Student: The target is an acylphosphatase from Lactobacillaceae, and the site is a strand beside a helix, with charged and greasy side chains interleaved. How does a nanobody cover the greasy ones while accommodating the charges?

Target sequence: MRTVALTVFGRVQGVGFRYATKIAADQCDVNGIVRNLLNGAVYIEASGASAKIAKFIGKIKQSPTPYGKVTRIDLVDLQPKHYTDFRITN

Starting nanobody: QVQLQESGGGLVQAGGSLRLSCAASERLSDDYSVGWFRQAPGREREFLAQIGWSDDIRYYAESVKDRTTISRDNAKNTVYLEMNNLNADDTGIYFCAAGGGGFTSNPEDYAYWGQGTQVTVSS

In silico complex, binder last:
């Protein structure tokens, strides 16, 4: 079990990025949250098995929507959190 | 074959900043990452940050994320570590390391290590 926080920079707001992130999370069997930040970035917390988290990060770095472009990701480990689903929290 | 060389260590005033460089002897494989660690006297080697060689994914230890930046200059095969607001607990030997694979704070996952550069923080 690993819980990570990602701050995703690029053209990531107003392009369906959060919805596509939820689809990617469900496909990778990871739970957590995604929301927009005031600085134009997207914030994600994701919890799951380490291999599933790595797969999820791979999908995010390539942008889960064709309308977005990811230019940088800042990643930190968090203490484990128990999420039961993946939600957009705005 | 890959050799890593740290530079930029030395004596720094408390409240100041360190700026370290890690030069690789050759271009690393695209799936490699470069990490920074430090070791204070009597303590275990501590993970600080990692950056992907071919992407801009920057992985930080939570304890230092607020004052630490890792970056890369591909033209120079060089990775940088900047850390601000230093205190005496930041004194130690700082190492860069390179390895393949995912985002890891475990020193055992890094195959190549520099010799280290001393950073000493004075009050």
């Amino acid at each position: 079990m690993r819980t990570v926080a990602l701050t995703v920079f690029g053209r990531v707001q107003g392009v369906g990025f959060r919805y596509a992130t939820k689809i990617a999370a469900d496909q990778c069997d990871v739970n957590g949250i995604v929301r927009n930040l005031l600085n134009g970035a997207v914030y994600i917390e994701a919890s799951g098995a380490s291999a599933k988290i790595a797969k999820f990060i791979g999908k995010i770095k390539q942008s889960p929507t064709p309308y977005g472009k990811v230019t940088r990701i800042d990643l930190v480990d968090l203490q484990p959190k128990h999420y039961t689903d993946f939600r957009i929290t705005n | 074959q890959v050799q890593l060389q740290e530079s930029g260590g030395g004596l720094v005033q408390a409240g100041g900043s360190l700026r370290l460089s890690c030069a690789a002897s050759e271009r690393l494989s695209d799936d490699y990452s470069v990490g920074w660690f430090r070791q204070a006297p009597g303590r275990e080697r501590e993970f600080l940050a990692q950056i992907g060689w071919s992407d801009d994914i920057r992985y930080y230890a939570e304890s230092v994320k607020d004052r630490t930046t890792i970056s890369r200059d591909n033209a120079k095969n060089t990775v940088y570590l900047e850390m601000n607001n230093l205190n005496a607990d930041d004194t130690g030997i700082y190492f860069c390391a390179a390895g393949g694979g995912g985002f890891t704070s475990n020193p055992e996952d890094y195959a190549y290590w520099g010799q280290g550069t001393q950073v000493t923080v004075s009050s």

Tutor: It starts by pairing the backbone of its CDR2 region with target Ile73 and Leu75, while side chains reach to either side. Every structure and binding verdict here comes from computation, not experiment. Numbering is sequential along each chain, not an antibody scheme.

Student: Binder Asp55, in CDR2, forms a salt bridge with Lys61 on the target's helix. Could D55E weaken the interaction?

Tutor: Yes, the prediction is much weaker binding. Glu55 keeps the bridge and leans on Lys61, but the pose shifts. Binder Tyr59 loses its hydrogen bond to target Arg2, and binder Phe103 leaves target Ile57. The longer side chain may displace the nanobody.

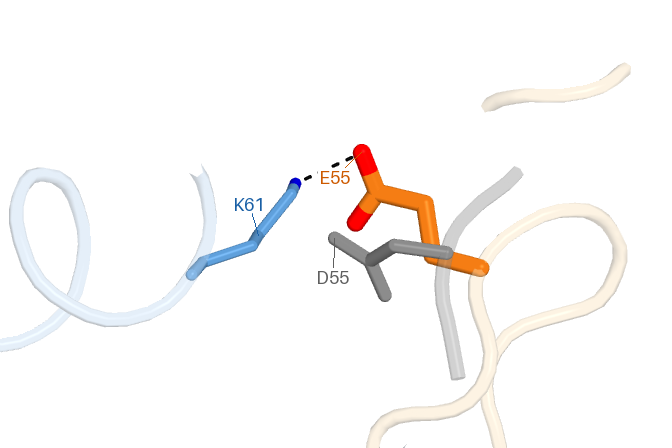
D55E beside target Lys61, with the old side chain gray, the new one orange and the target blue. Only one of the repeated predictions is pictured each time, with dashes for its possible hydrogen bonds; the text counts only contacts that most of the models share.

Student: Besides that bridge, binder Arg58 lies against target Arg72, and Phe103 in CDR3 touches target Arg2, Ile57 and Leu75. Does binding get worse or better with D55S, R58Q and F103D together?

Tutor: Far worse, by prediction, and no reliable pose emerges. Losing a salt bridge and putting charge by a greasy patch could both hurt, but their effects can't be separated.

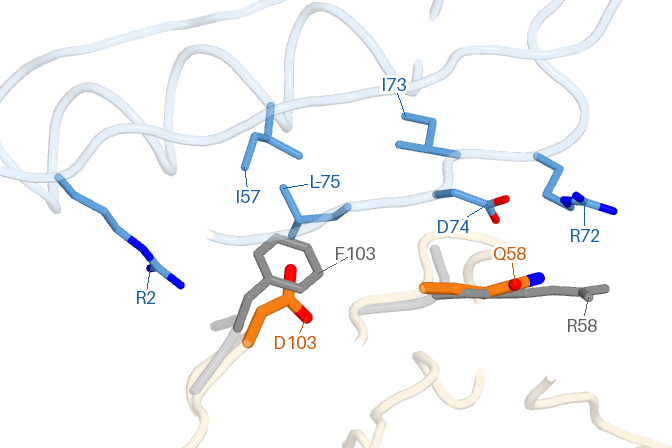
F103D and R58Q laid onto the earlier design's pose, near target Arg2, Ile57, Arg72 and Leu75.

Student: Binder Asp56 rests on target Arg72 and shares a backbone hydrogen bond with Ile73. Is the D56I mutant a weaker or stronger partner?

Tutor: Stronger, the predictions suggest, so it becomes the current lead. Ile56 keeps the backbone bond and settles against target Lys61, Val70 and Thr71. Covering their nonpolar carbons probably outweighs losing the Tyr59 bond to target Arg2 and the Phe103 contact with target Ile57.

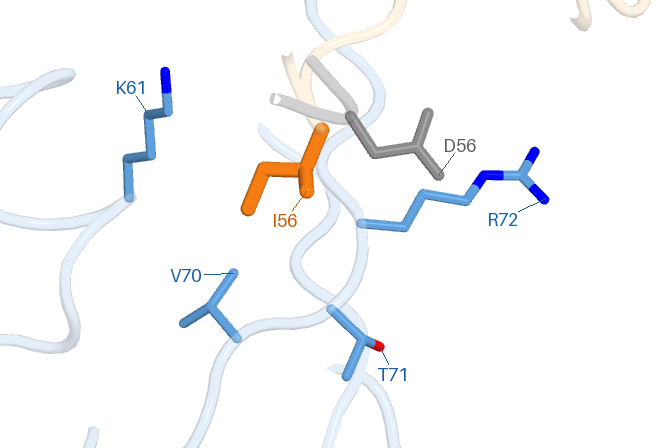
D56I among target Lys61, Val70, Thr71 and Arg72.

Student: In this lead, binder Tyr59 lies across target Leu75 and Asp77 and hydrogen-bonds to the latter. Could Y59L weaken the interaction?

Tutor: Yes, it is predicted to. Leu59 touches only Leu75, perhaps because it lacks the ring's reach.

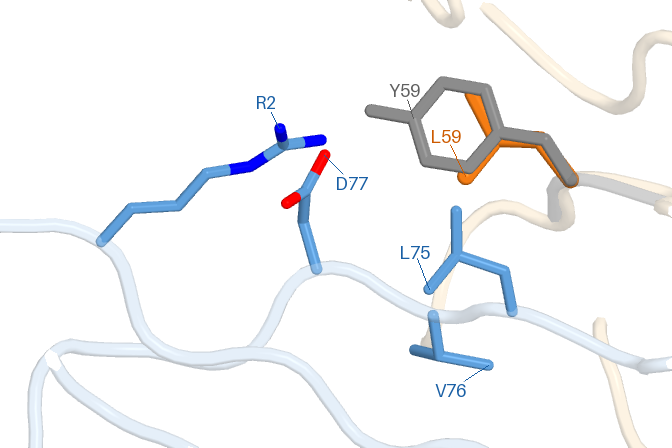
Y59L near target Leu75, Val76 and Asp77.

Student: Binder Ile57 nestles against target Lys61, Ile73 and Leu75, while Arg58 meets Arg72 and Tyr59 meets Leu75 and Asp77. Do I57V, R58Y and Y59E together make binding worse or better?

Tutor: Much worse, most likely, since the model finds no convincing arrangement. Valine would cover less, and glutamate might repel target Asp77, but no single mutation can be blamed.

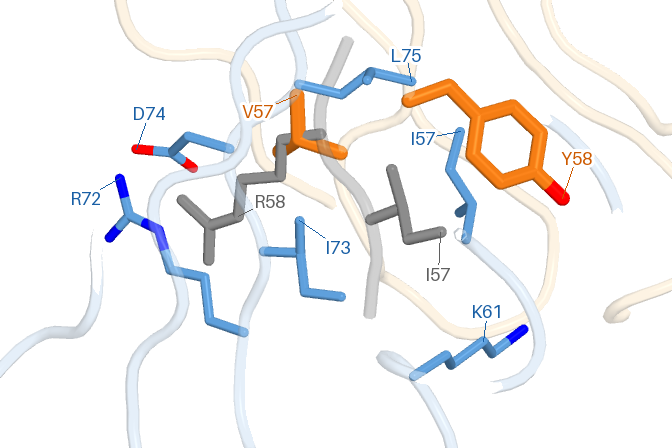
R58Y and I57V laid onto the earlier design's pose, near target Lys61, Arg72, Ile73 and Leu75.

Student: Binder Arg58 bonds through its backbone to target Ile73 and Leu75, and presses against Arg72 despite their like charges. Is R58T a weaker or stronger partner?

Tutor: Far weaker, as modelled. Thr58 keeps the backbone bonds and adds a hydrogen bond to target Asp74, but no longer touches Arg72. That packing seems worth more than the new bond and the relief from repulsion.

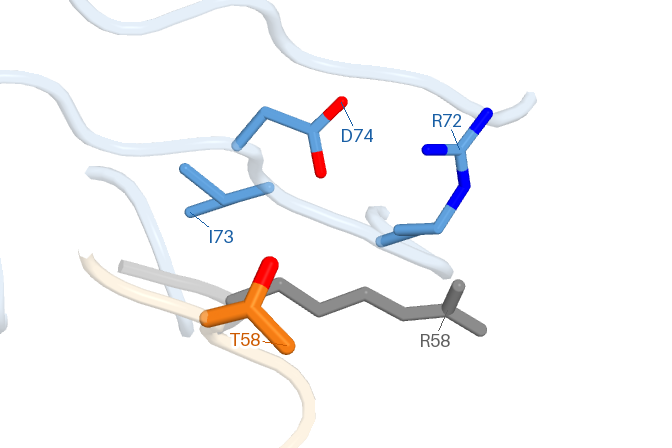
R58T beside target Arg72, Ile73 and Asp74.

Student: Could R58M, replacing the same arginine against target Arg72, weaken the interaction?

Tutor: Yes, weaker binding is expected, though the drop is smaller than with threonine. Met58 keeps both the packing and the backbone bonds without the like charge, so the contacts don't explain the loss.

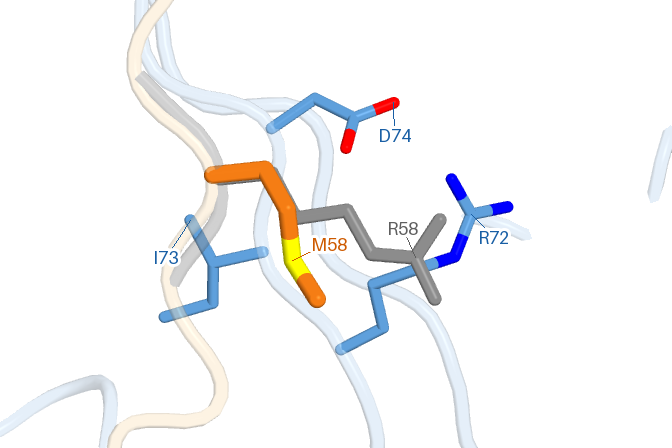
R58M beside target Arg72, Ile73 and Asp74.

Student: Back to binder Tyr59, on target Leu75 and Asp77. Does binding get worse or better with Y59R?

Tutor: The prediction is far worse. Arg59 touches Leu75 and forms a salt bridge with Asp77, but also approaches positive target Arg2, and binder Phe103 comes off Leu75. Repulsion and lost packing plausibly outweigh the bridge.

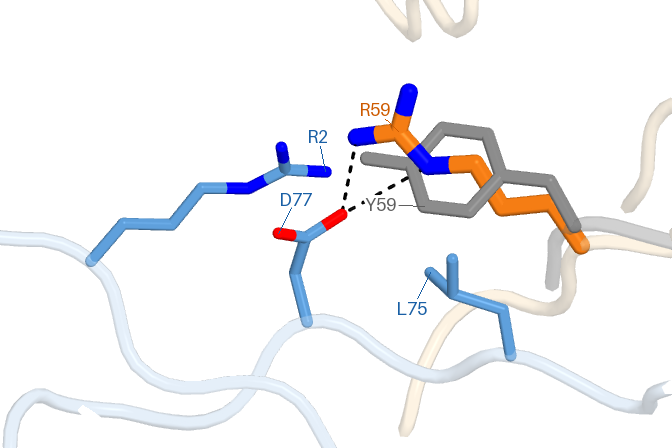
Y59R among target Arg2, Leu75 and Asp77.

Student: D55R, R58H and Y59M together change the residues facing target Lys61, Arg72 and Asp77, respectively. Is that mutant a weaker or stronger partner?

Tutor: Much weaker, the modelling suggests, with no dependable pose. Arginine at 55 would turn attraction to Lys61 into repulsion, though the other mutations may contribute.

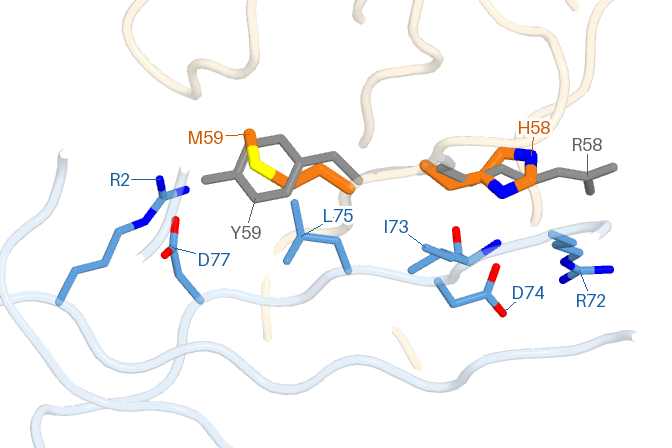
R58H and Y59M laid onto the earlier design's pose, near target Arg72, Leu75 and Asp77.

Student: Could R58G, removing the side chain that meets target Arg72, weaken the interaction?

Tutor: Yes, greatly, according to the prediction, and the complex has no well-defined pose. Glycine offers nothing to pack with, and its flexibility may loosen the strand pairing.

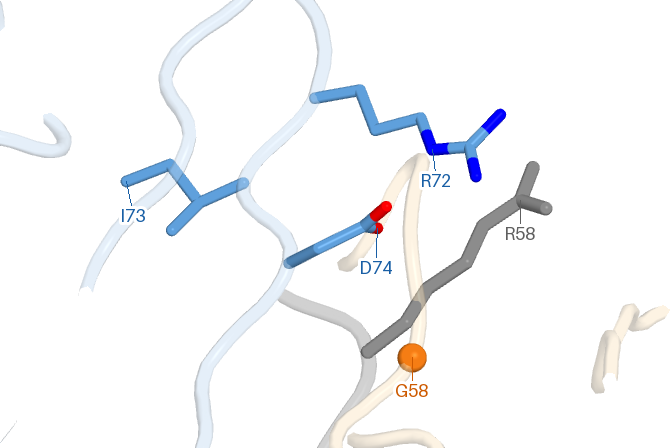
R58G laid onto the earlier design's pose, near target Arg72, Ile73 and Asp74.

Student: Binder Ile56 touches target Lys61, Val70 and Thr71, Arg58 touches Arg72, and Phe103 touches Leu75. Is binding worse or better with I56E, R58A and F103Y?

Tutor: Far worse, as computed. The backbone bonds survive and Tyr103 stays on Leu75, but Glu56 packs only against Thr71 and Ala58 misses Arg72. The thinner packing is a likely cause, though this mutant isolates nothing.

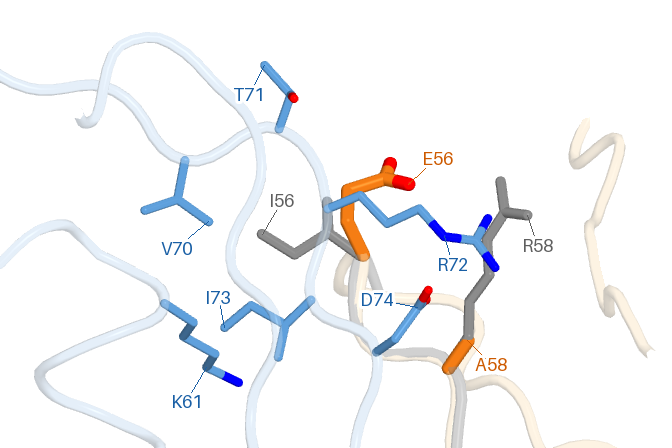
R58A and I56E near target Lys61, Val70, Thr71 and Arg72.

Student: Starting from those same three residues and contacts, does the combination I56T, R58V and F103L give a weaker or stronger partner?

Tutor: A much weaker one is predicted, without a trustworthy pose. All three side chains shrink, so together they may cover too little of the target.

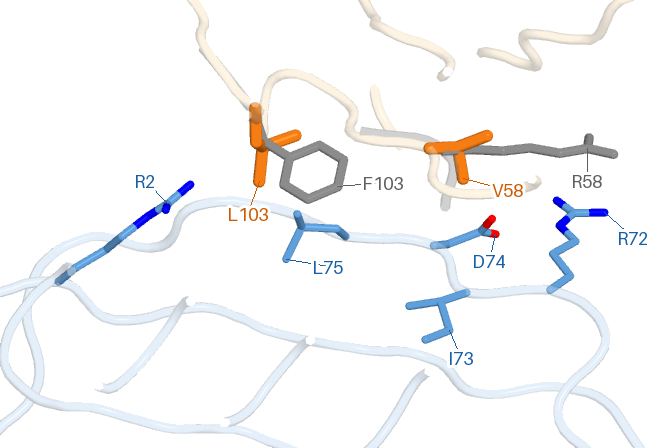
F103L and R58V laid onto the earlier design's pose, near target Arg2, Arg72 and Leu75.

Student: Could Y59G, removing the ring from target Leu75 and Asp77, weaken the interaction?

Tutor: Yes, it likely does in the model. Gly59 only grazes Leu75. The loss is milder than with arginine, so an empty space may cost less here than an ill-suited side chain.

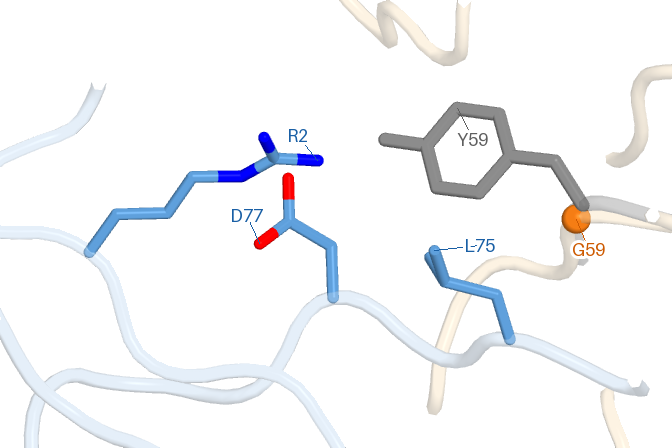
Y59G near target Arg2, Leu75 and Asp77.

Student: Binder Phe103 rests on target Leu75. Does binding get worse or better with F103Y alone?

Tutor: Better, by prediction, and the current lead now carries D56I and F103Y. Tyr103 rests on Leu75 just as before, so the contacts don't account for the gain. The earlier triple mutant containing it concealed a useful mutation.

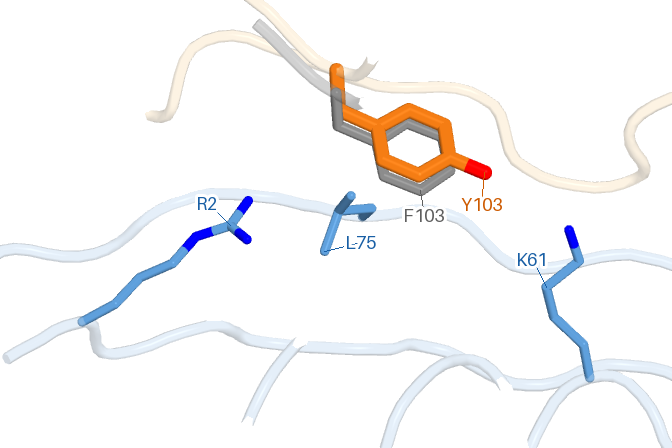
F103Y near target Arg2, Lys61 and Leu75.

Student: Binder Tyr59 still spans target Leu75 and Asp77. Is Y59W a weaker or stronger partner?

Tutor: Far weaker, it appears from the model. Trp59 keeps both contacts and a hydrogen bond to Asp77, but binder Tyr103 loses Leu75. The larger ring may crowd out its neighbor, echoing what happens with Arg59.

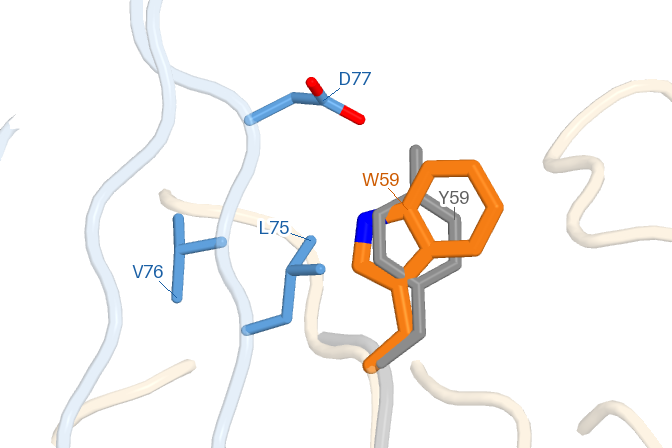
Y59W against target Leu75, Val76 and Asp77.

Student: Binder Arg58 still lies on target Arg72, while Gly101 and Ala111 in CDR3 make no lasting target contact. Could R58L, G101P and A111K together weaken the interaction?

Tutor: Unlikely; they are predicted to strengthen it, and all three join the current lead. Leu58 keeps the backbone bonds and Arg72 packing without the like charge. Pro101 and Lys111 make no lasting contact, but binder Tyr103 gains hydrogen bonds to target Lys61 and, through the backbone, Arg2. Binder Tyr60 loses contact with target Asp74, as does binder Glu62 with target Leu78.

Leucine may fit better than methionine, or proline may steady CDR3. None of the three is tested alone, so the credit stays with the set.

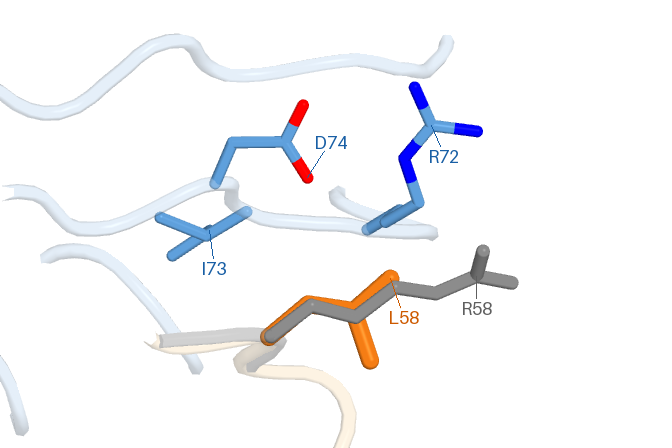
R58L beside target Arg72, Ile73 and Asp74.

Student: Binder Tyr59 retains its packing and its hydrogen bond to target Asp77. Does binding get worse or better with Y59F?

Tutor: Most likely neither, as the prediction is about level, and the current lead keeps tyrosine. Phe59 loses the hydrogen bond but lies against target Leu75, Val76 and Asp77. The ring seems to matter more than the hydroxyl.

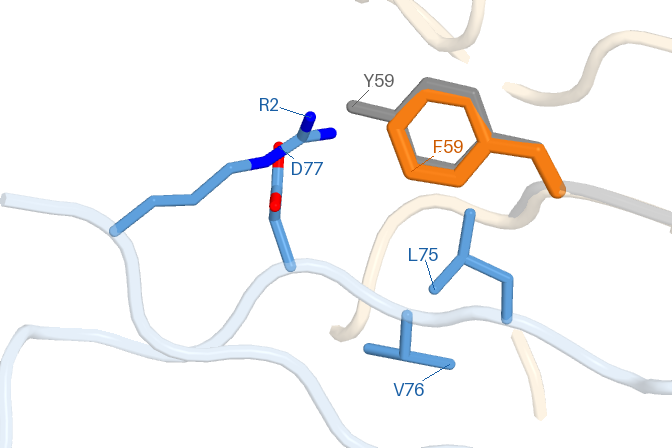
Y59F near target Arg2, Leu75, Val76 and Asp77.

Student: Which design comes out best overall?

Tutor: The one carrying D56I, R58L, G101P, F103Y and A111K. Its modelled interface is confident, and it is predicted to bind far better than the start.

Final nanobody: QVQLQESGGGLVQAGGSLRLSCAASERLSDDYSVGWFRQAPGREREFLAQIGWSDIILYYAESVKDRTTISRDNAKNTVYLEMNNLNADDTGIYFCAAGGPGYTSNPEDYKYWGQGTQVTVSS

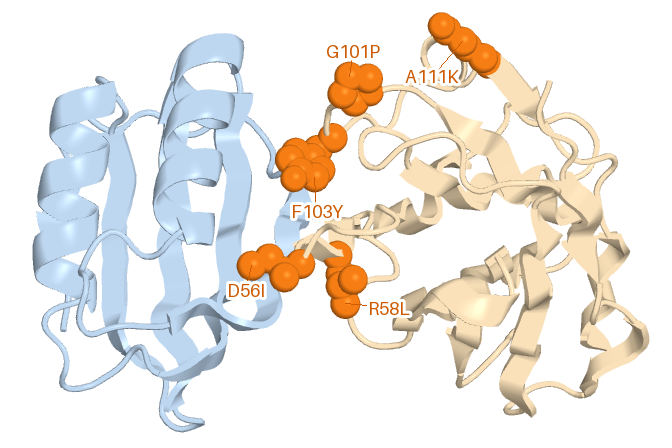
The whole final complex, with the target pale blue, the binder pale orange and the side chains that differ from the start as orange spheres.

Student: So what does this target want from a binder?

Tutor: The predictions favor backbone pairing of binder positions 56, 58 and 60 with target Ile73 and Leu75, surrounded by well-fitted side chains. They favor short, acidic Asp55 facing target Lys61, and nonpolar Ile56 against Lys61, Val70 and Thr71. Binder Ile57 covers target Lys61, Ile73 and Leu75, though it is never varied alone, and framework Glu62 and Lys65 rest on target Val76.

Position 58 appears to need a side chain that packs against target Arg72, with leucine favored in the company of Pro101 and Lys111. Position 59 suits tyrosine or phenylalanine over target Leu75 and Asp77, and position 103 favors tyrosine on Leu75.

The predictions argue against lengthening Asp55 to glutamate, against glycine, threonine or methionine at 58, and against leucine or glycine at 59. Arginine and tryptophan fare worse still at 59, where a salt bridge or larger ring comes with the loss of a neighbor's packing.